# A helical minibinder for a TetR/AcrR regulator

A lone tryptophan, set beside a phenylalanine near the end of a helix, marks this site on a TetR/AcrR family transcriptional regulator from Propionibacterium freudenreichii. All structures and binding effects described here are computed rather than measured, and may be mistaken.

Target sequence: MTTYDATGMLIISVAIREIRRVGYRNLSLRELAARAGMTTGALYRRFSGKDELLAAAAASVGQQIVEEAQARMAGLTPTPHERLVLLGEVMSNRFEKDRELMDFLFSALPVGRFWQGVTKPDRSSPLLALTLDTLDALFGENVDHERQRELFGRPAPSCRATGC

Starting 74-residue minibinder: MSEEERRKFIRNLFSYFSEIYDDVTKKVTKEIKDDDDDDDDDDEDEIAKRIIRKMKNVAVFLAFAAKLLIFAYL

In silico complex, binder last:
Amino acid sequence: MTTYDATGMLIISVAIREIRRVGYRNLSLRELAARAGMTTGALYRRFSGKDELLAAAAASVGQQIVEEAQARMAGLTPTPHERLVLLGEVMSNRFEKDRELMDFLFSALPVGRFWQGVTKPDRSSPLLALTLDTLDALFGENVDHERQRELFGRPAPSCRATGC
Amino acid sequence: MSEEERRKFIRNLFSYFSEIYDDVTKKVTKEIKDDDDDDDDDDEDEIAKRIIRKMKNVAVFLAFAAKLLIFAYL
Repeated sequence: MTTYDATGMLIISVAIREIRRVGYRNLSLRELAARAGMTTGALYRRFSGKDELLAAAAASVGQQIVEEAQARMAGLTPTPHERLVLLGEVMSNRFEKDRELMDFLFSALPVGRFWQGVTKPDRSSPLLALTLDTLDALFGENVDHERQRELFGRPAPSCRATGC
Repeated sequence: MSEEERRKFIRNLFSYFSEIYDDVTKKVTKEIKDDDDDDDDDDEDEIAKRIIRKMKNVAVFLAFAAKLLIFAYL
């Protein structure tokens, strides 16, 4: 996980604001630096390019979503199933209220690269960590097979009969 | 995991995610209908469009979760 100084964190927050305003495809590092009150050189001292900045912004947005989900679970002990439903609700509301930022989060970099096999999923992103932890609780190798059958509500073809 | 076992796992995954989708649909529909009882300018077309929009967003999230699961186990 990359750590940024106070100036780097400011750049990330301005980037998120700009992504909301113009979309990530239209993001200009020169305009971003100007809006942040700094030179492009200062920006490039913290970020090697647009891809690194976008990755940091995505991680920050993911953290905000995780914090919202955790707040909604405060004082509760939801099952992994209930956590996934709650995440679905949080994500749906965010797509409605914060469309450009959510399109960025799911379209721009990490999901497409995962699907194409360029990078493997990891837990460096807080949203990926929460999602993967929830999925591991439901489908991981440490989950009881009997519990998996209960959660699905129908048999897997390979496990329907003793002839599996 | 064999190719057959992987296909069966993926089919069960999509069946389970359909159940999640249905659960979220019930909650979203109830929330929107409860809001309509308090609003004078609602009509059935706008209610349906709101529900459909929210459910498209849920589908986007569930597709993301399914992709993560596939990469994690396959």

The starting design has no reliably predicted position on the target. Mutations are always in the binder, and each variant is built from and compared with the reference, the best design so far.

## Helix 1 and the edges of the site

The first variant changes leucine 13 to methionine, valine 24 to phenylalanine and lysine 27 to arginine, and is predicted to bind far better. A defined complex appears. Phe24 lies against target Val85, Gly88 and Glu89, where glycine's lack of a side chain plausibly leaves room for a ring. Arg27 packs against target Val85 and forms a salt bridge with Glu89, while Met13 grazes target Phe139. The three mutations share the credit and carry forward.

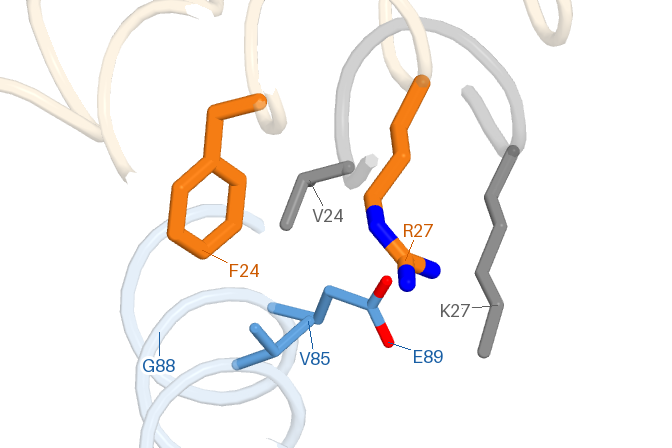
Valine 24 to phenylalanine and lysine 27 to arginine, with old side chains gray, new ones orange, and target Val85, Gly88 and Glu89 blue. These views use one predicted model apiece and draw its polar contacts as dashes; the text counts only contacts that most of the models share.

Changing isoleucine 20 to alanine and phenylalanine 71 to histidine raises predicted affinity. Ala20 gives up isoleucine's packing against target Leu84 and Val85, while His71, on helix 2, keeps target Pro121 and adds Phe114. The Arg27 salt bridge is lost, but binder Ser15 and Glu19 gain polar contacts with target Arg149. Either mutation could be responsible, and both enter the reference.

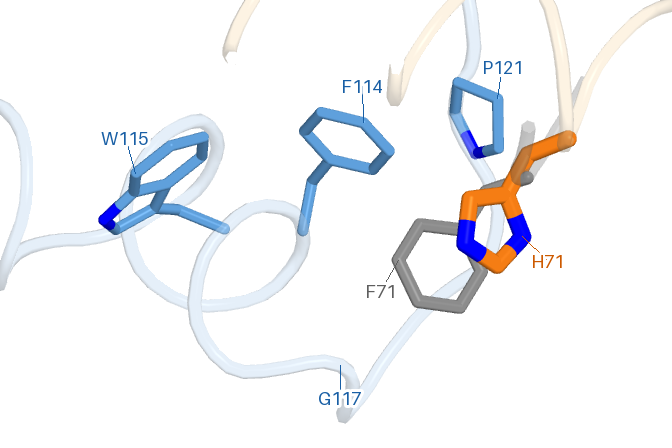
Phenylalanine 71 to histidine, beside target Phe114, Trp115 and Pro121.

With asparagine 12 to leucine, aspartate 23 to glutamate and phenylalanine 61 to leucine, predicted affinity is far lower. The binder docks differently, and position 23 loses its hydrogen bond to target His81. Phe61 covers target Leu84, Leu87, Gly88 and Met91, whereas leucine loses Leu84 and Gly88 and picks up Thr131. The flat ring may fit this helix face better.

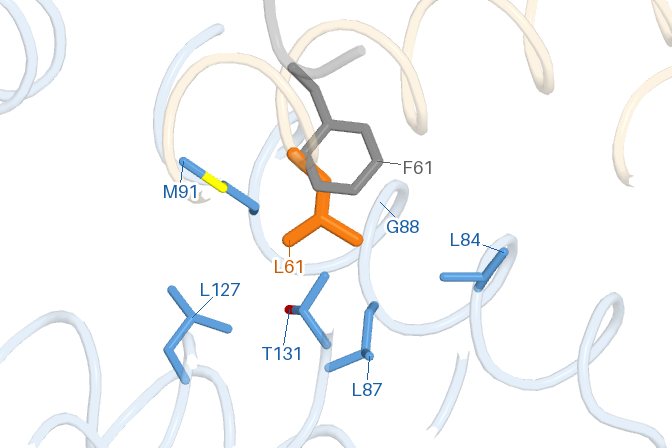
Phenylalanine 61 to leucine, among target Leu84, Leu87, Met91 and Thr131.

Pairing phenylalanine 61 to valine with tyrosine 73 to arginine is predicted to be strongly deleterious. No dependable complex remains. Valine probably cannot span the patch under Phe61, and arginine replaces a tyrosine that both hydrogen-bonds to target Asp136 and rests against Phe139 and Gly140.

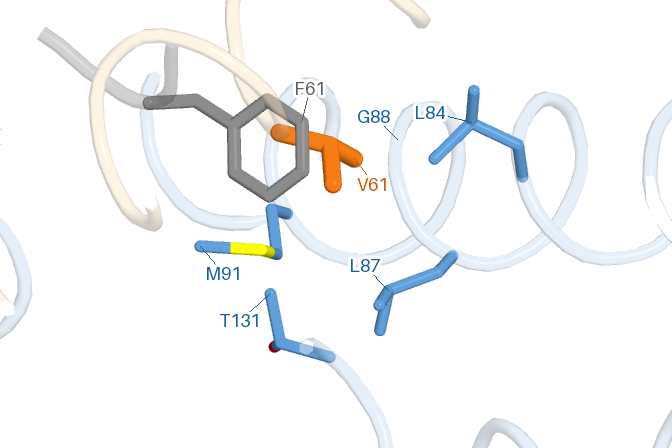
Phenylalanine 61 to valine, facing target Leu84, Leu87, Gly88 and Met91.

The variant with serine 15 to tyrosine, alanine 72 to valine and tyrosine 73 to histidine is predicted to bind much worse. His73 keeps the hydrogen bond to target Asp136 but loses the packing, and Tyr15 gives up serine's bond to target Arg149 without finding a steady partner. The binder shifts, and closer contact between Val72 and target Leu132 apparently does not compensate.

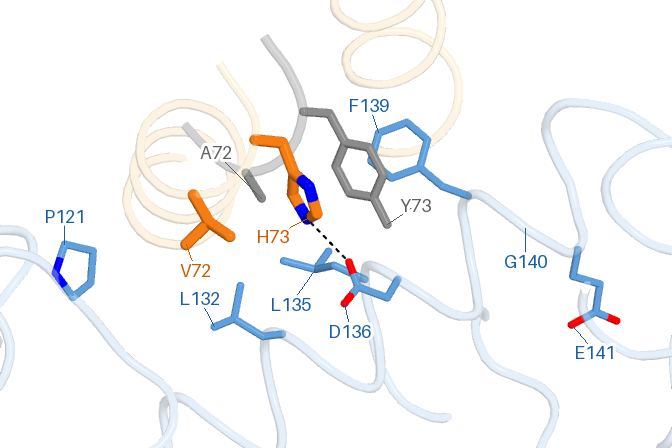
Tyrosine 73 to histidine and alanine 72 to valine, near target Leu132, Asp136 and Phe139.

## The hydrophobic faces of both helices

Predicted affinity falls sharply with asparagine 12 to glutamate, phenylalanine 24 to tyrosine and alanine 72 to serine. The binder can no longer be placed with confidence. In the reference, Asn12 meets target His145, Phe24 lies on target Val85 and Gly88, and Ala72 brushes target Pro121 and Leu132. New hydroxyls may be poorly accommodated beside the nonpolar patches.

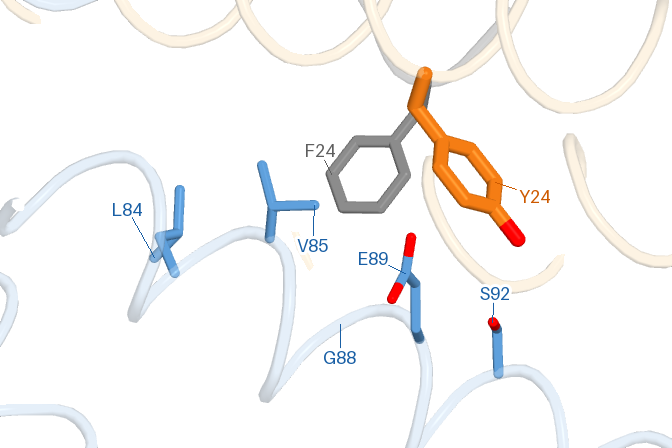
Phenylalanine 24 to tyrosine, overlaid on the reference pose near target Val85, Gly88 and Glu89.

Together, tyrosine 16 to methionine, asparagine 57 to leucine and phenylalanine 61 to isoleucine are predicted to be highly deleterious. No reliable arrangement emerges. Methionine cannot reproduce tyrosine's hydrogen bond to target His81, leucine replaces a polar residue against target Ser92 and Phe95, and the ring at 61 is gone. These effects cannot be separated.

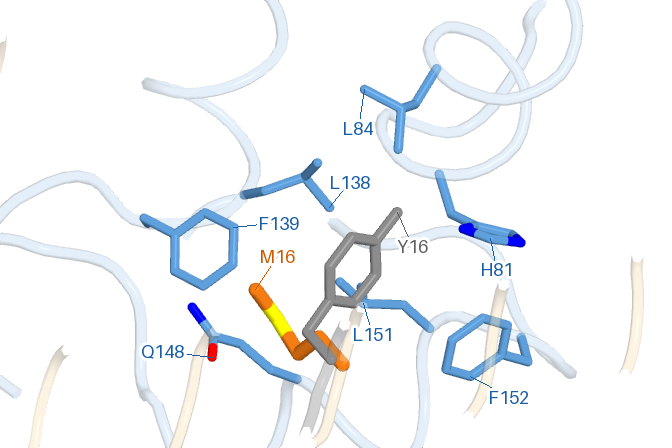
Tyrosine 16 to methionine, overlaid on the reference pose near target His81, Leu138 and Phe139.

A variant combining phenylalanine 24 to leucine, leucine 68 to glutamine and tyrosine 73 to lysine has much lower predicted affinity. Its placement is uncertain. Leu68 normally nestles among target Phe114, Pro121, Leu128, Thr131 and Leu132, a largely nonpolar pocket where burying an amide is probably costly. Two aromatic side chains also disappear.

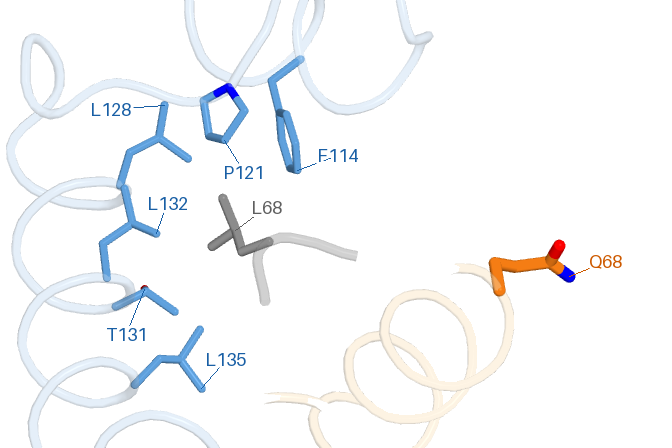
Leucine 68 to glutamine, overlaid on the reference pose among target Phe114, Leu128 and Leu132.

The combination of tyrosine 16 to lysine, valine 58 to methionine and leucine 69 to alanine is predicted to be beneficial. Lys16 loses the bond to target His81 but still lies along Leu138 and Phe139, presumably using its hydrocarbon stem. Met58 reaches target Gly88, whereas valine only skims Ser92. Ala69 eases away from target Leu135 and Phe139, while binder Met13 gains packing against Phe139 and binder Phe17 against Leu84 and Leu135. The smaller residue may let helix 1 settle closer. This variant becomes the reference.

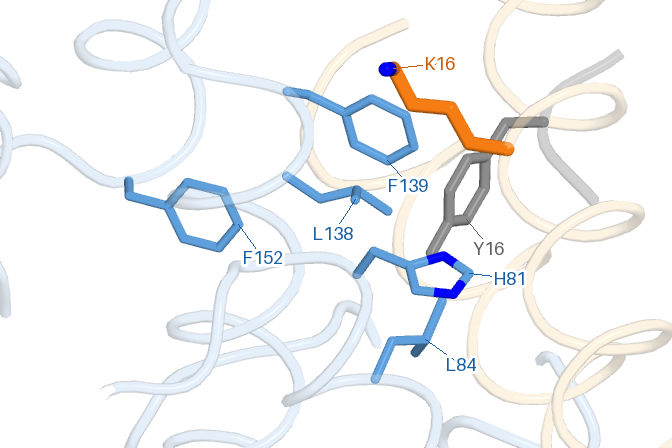
Tyrosine 16 to lysine, beside target His81, Leu138 and Phe139.

## Helix 2 and the target's aromatic cluster

Changing methionine 1 to proline, lysine 54 to leucine and valine 60 to glutamate is predicted to be neutral. Position 1 has no stable contact either way. Leu54 keeps a backbone hydrogen bond to target Ser92 but loses the salt bridge to Glu96, while Glu60 trades packing against target Phe95 for a salt bridge to Arg99. These exchanges may cancel, and the reference stands.

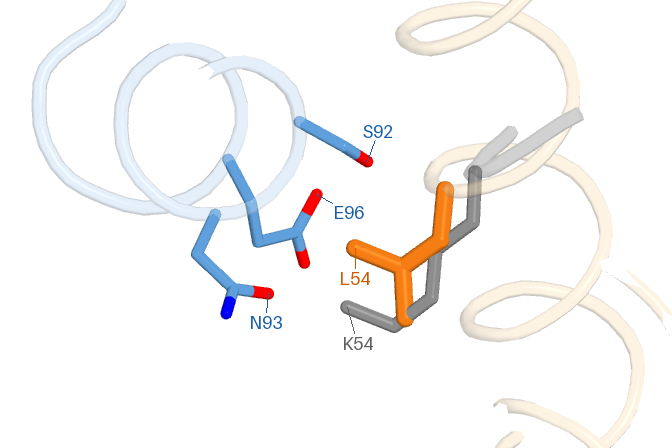
Lysine 54 to leucine, beside target Ser92, Asn93 and Glu96.

Lysine 16 to phenylalanine with phenylalanine 64 to leucine leaves predicted affinity about the same. Position 16 keeps its partners. Phe64 sits among target Phe106, Val111, Phe114, Trp115, Leu128 and Thr131; leucine retains Phe106 and Trp115 and adds Phe95. Binder Leu68 also gains contact with Trp115, which may help the cluster accept a smaller hydrophobic residue. Neither mutation is kept.

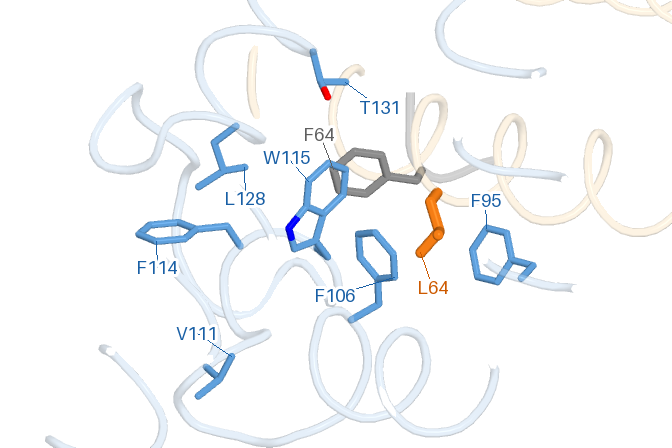
Phenylalanine 64 to leucine, among target Phe95, Phe106, Phe114 and Trp115.

With phenylalanine 17 to histidine, phenylalanine 24 to tyrosine and phenylalanine 64 to serine, the design is predicted to bind far worse. It has no convincing docked position. Serine likely leaves the aromatic cluster unfilled, and histidine brings polarity to where Phe17 meets target Leu84, Leu135, Leu138 and Phe139. Tyr24 may also contribute.

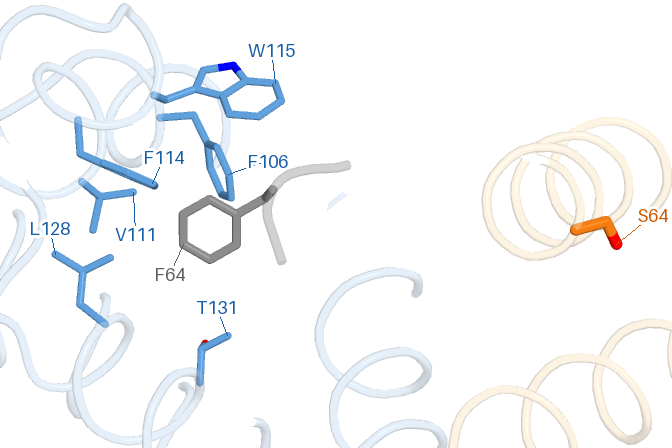
Phenylalanine 64 to serine, overlaid on the reference pose among target Phe106, Phe114 and Trp115.

Phenylalanine 61 to leucine plus alanine 69 to lysine is predicted to be severely deleterious. The complex becomes ill-defined. Besides removing the ring over target Gly88, this pair puts a long, charged side chain where alanine lightly contacts target Leu135 and Phe139. Either change could explain the loss.

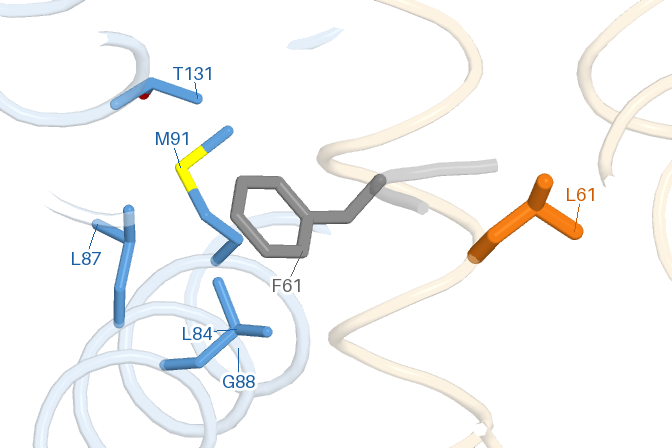
Phenylalanine 61 to leucine, facing target Leu84, Leu87, Gly88 and Met91.

## The flanks and the surface around target Gly88

For phenylalanine 24 to aspartate, lysine 67 to arginine and tyrosine 73 to leucine, predicted affinity is far lower. No trustworthy placement is found. Phe24 now rests against target Glu89 and Ser92, so aspartate could be repelled by the glutamate. Leucine lacks tyrosine's hydroxyl for bonding to target Asp136, and arginine may disturb the fit of Lys67 against target Phe114 and Trp115.

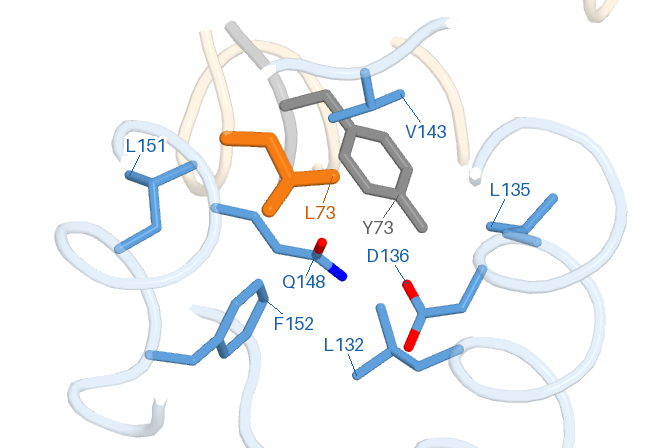
Tyrosine 73 to leucine, overlaid on the reference pose near target Leu135, Asp136 and Val143.

Reverting alanine 20 to isoleucine and phenylalanine 24 to valine lowers predicted affinity. Ile20 adds target His81 and Val85 to its Leu84 contact, but Val24 reaches only Val85. Binder Phe17 loses target Leu138, and binder Leu62 loses target Leu84. A small residue at 20 with a ring at 24 seems to seat the helices better.

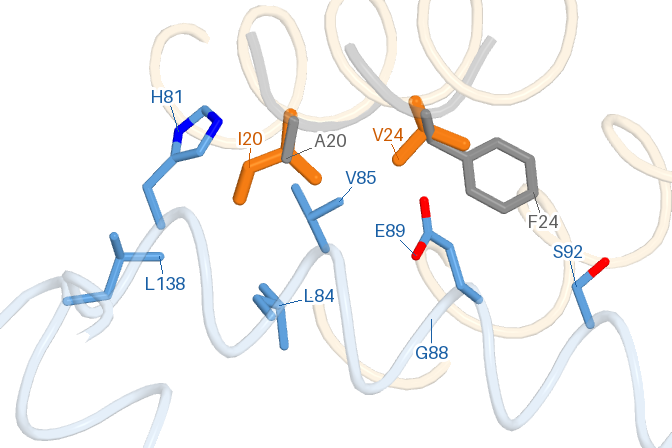
Alanine 20 to isoleucine and phenylalanine 24 to valine, along target His81, Leu84, Val85 and Glu89.

The variant carrying lysine 16 to phenylalanine, aspartate 23 to serine and leucine 74 to tryptophan is predicted to bind much worse. Local contacts explain little: Phe16 adds target Asn142, Ser23 loses target Val85 but keeps the His81 bond, and position 74 still has no steady partner. The binder does shift, costing Arg27 its packing against target Val85 and Lys67 its bond to the backbone of target Trp115.

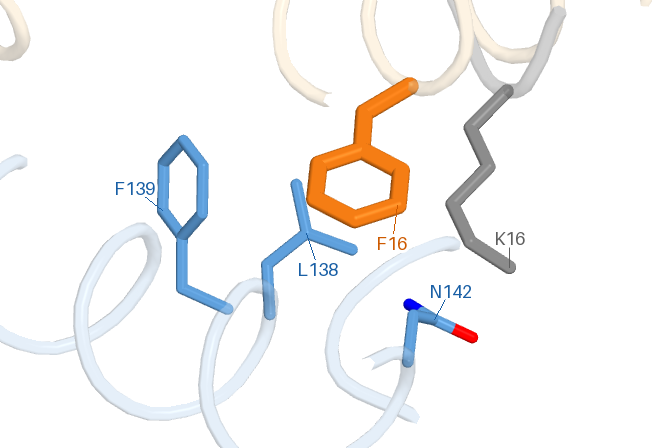
Lysine 16 to phenylalanine, beside target Leu138, Phe139 and Asn142.

Valine 60 to tyrosine and histidine 71 to valine are jointly predicted to be neutral. Tyr60 extends from target Phe95 to Phe106, while Val71 keeps target Pro121 but loses Phe114. The gain may offset the loss, and the reference is unchanged.

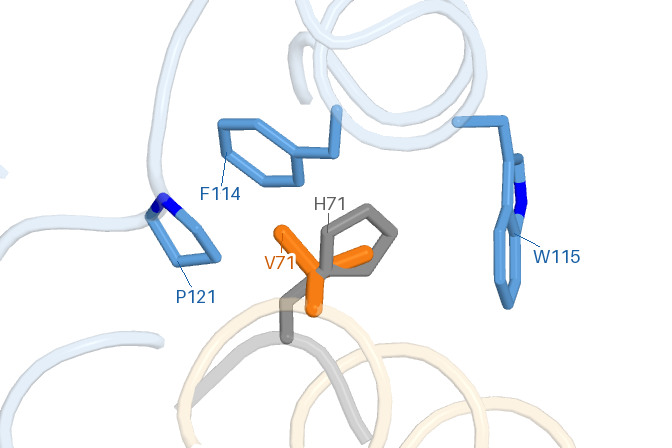
Histidine 71 to valine, beside target Phe114, Trp115 and Pro121.

Changing lysine 16 to glutamate, arginine 27 to leucine and phenylalanine 61 to valine greatly reduces predicted affinity. The binder has no well-supported position. Leucine cannot form the salt bridge that Arg27 again makes with target Glu89, Glu16 would bring a carboxylate near target Leu138 and Phe139, and valine probably underfills the space left by Phe61.

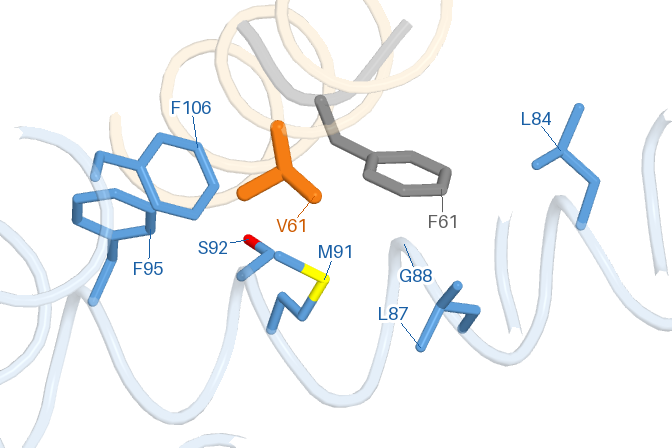
Phenylalanine 61 to valine, near target Leu84, Leu87, Gly88 and Met91.

## The interface as a whole

The best design overall is the reference that introduces Lys16, Met58 and Ala69, while retaining Met13, Ala20, Phe24, Arg27 and His71. It is predicted to bind far better than the start, with a confidently modelled interface.

Final sequence: MSEEERRKFIRNMFSKFSEAYDDFTKRVTKEIKDDDDDDDDDDEDEIAKRIIRKMKNMAVFLAFAAKLAIHAYL

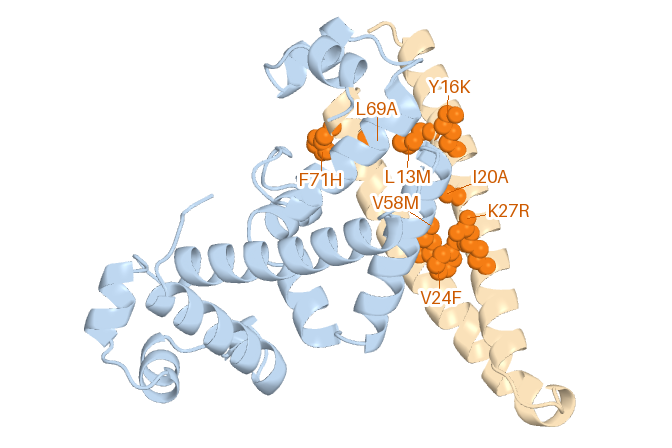
The final complex, with the target pale blue, the binder pale orange and side chains that differ from the start as orange spheres.

The predictions favor a hydrophobic core spanning both binder helices: Phe17 against target Leu84 and Phe139, Phe61 over target Gly88 and Met91, Phe64 beside target Trp115, and Leu68 against target Leu128 and Leu132. On the flanks they favor phenylalanine at 24, arginine at 27 facing target Glu89, and tyrosine at 73, which combines packing with hydrogen bonds to target Asp136. Alanines at 20 and 69 appear to leave useful room.

Binder positions 54, 60 and 71 look adaptable, and leucine is tolerated at 64 alongside Phe16. The predictions disfavor smaller aliphatic residues at 61, polar residues at 17, 64 or 68, and replacement of Phe24 or Tyr73. Because every variant combines mutations, each of these preferences is an inference.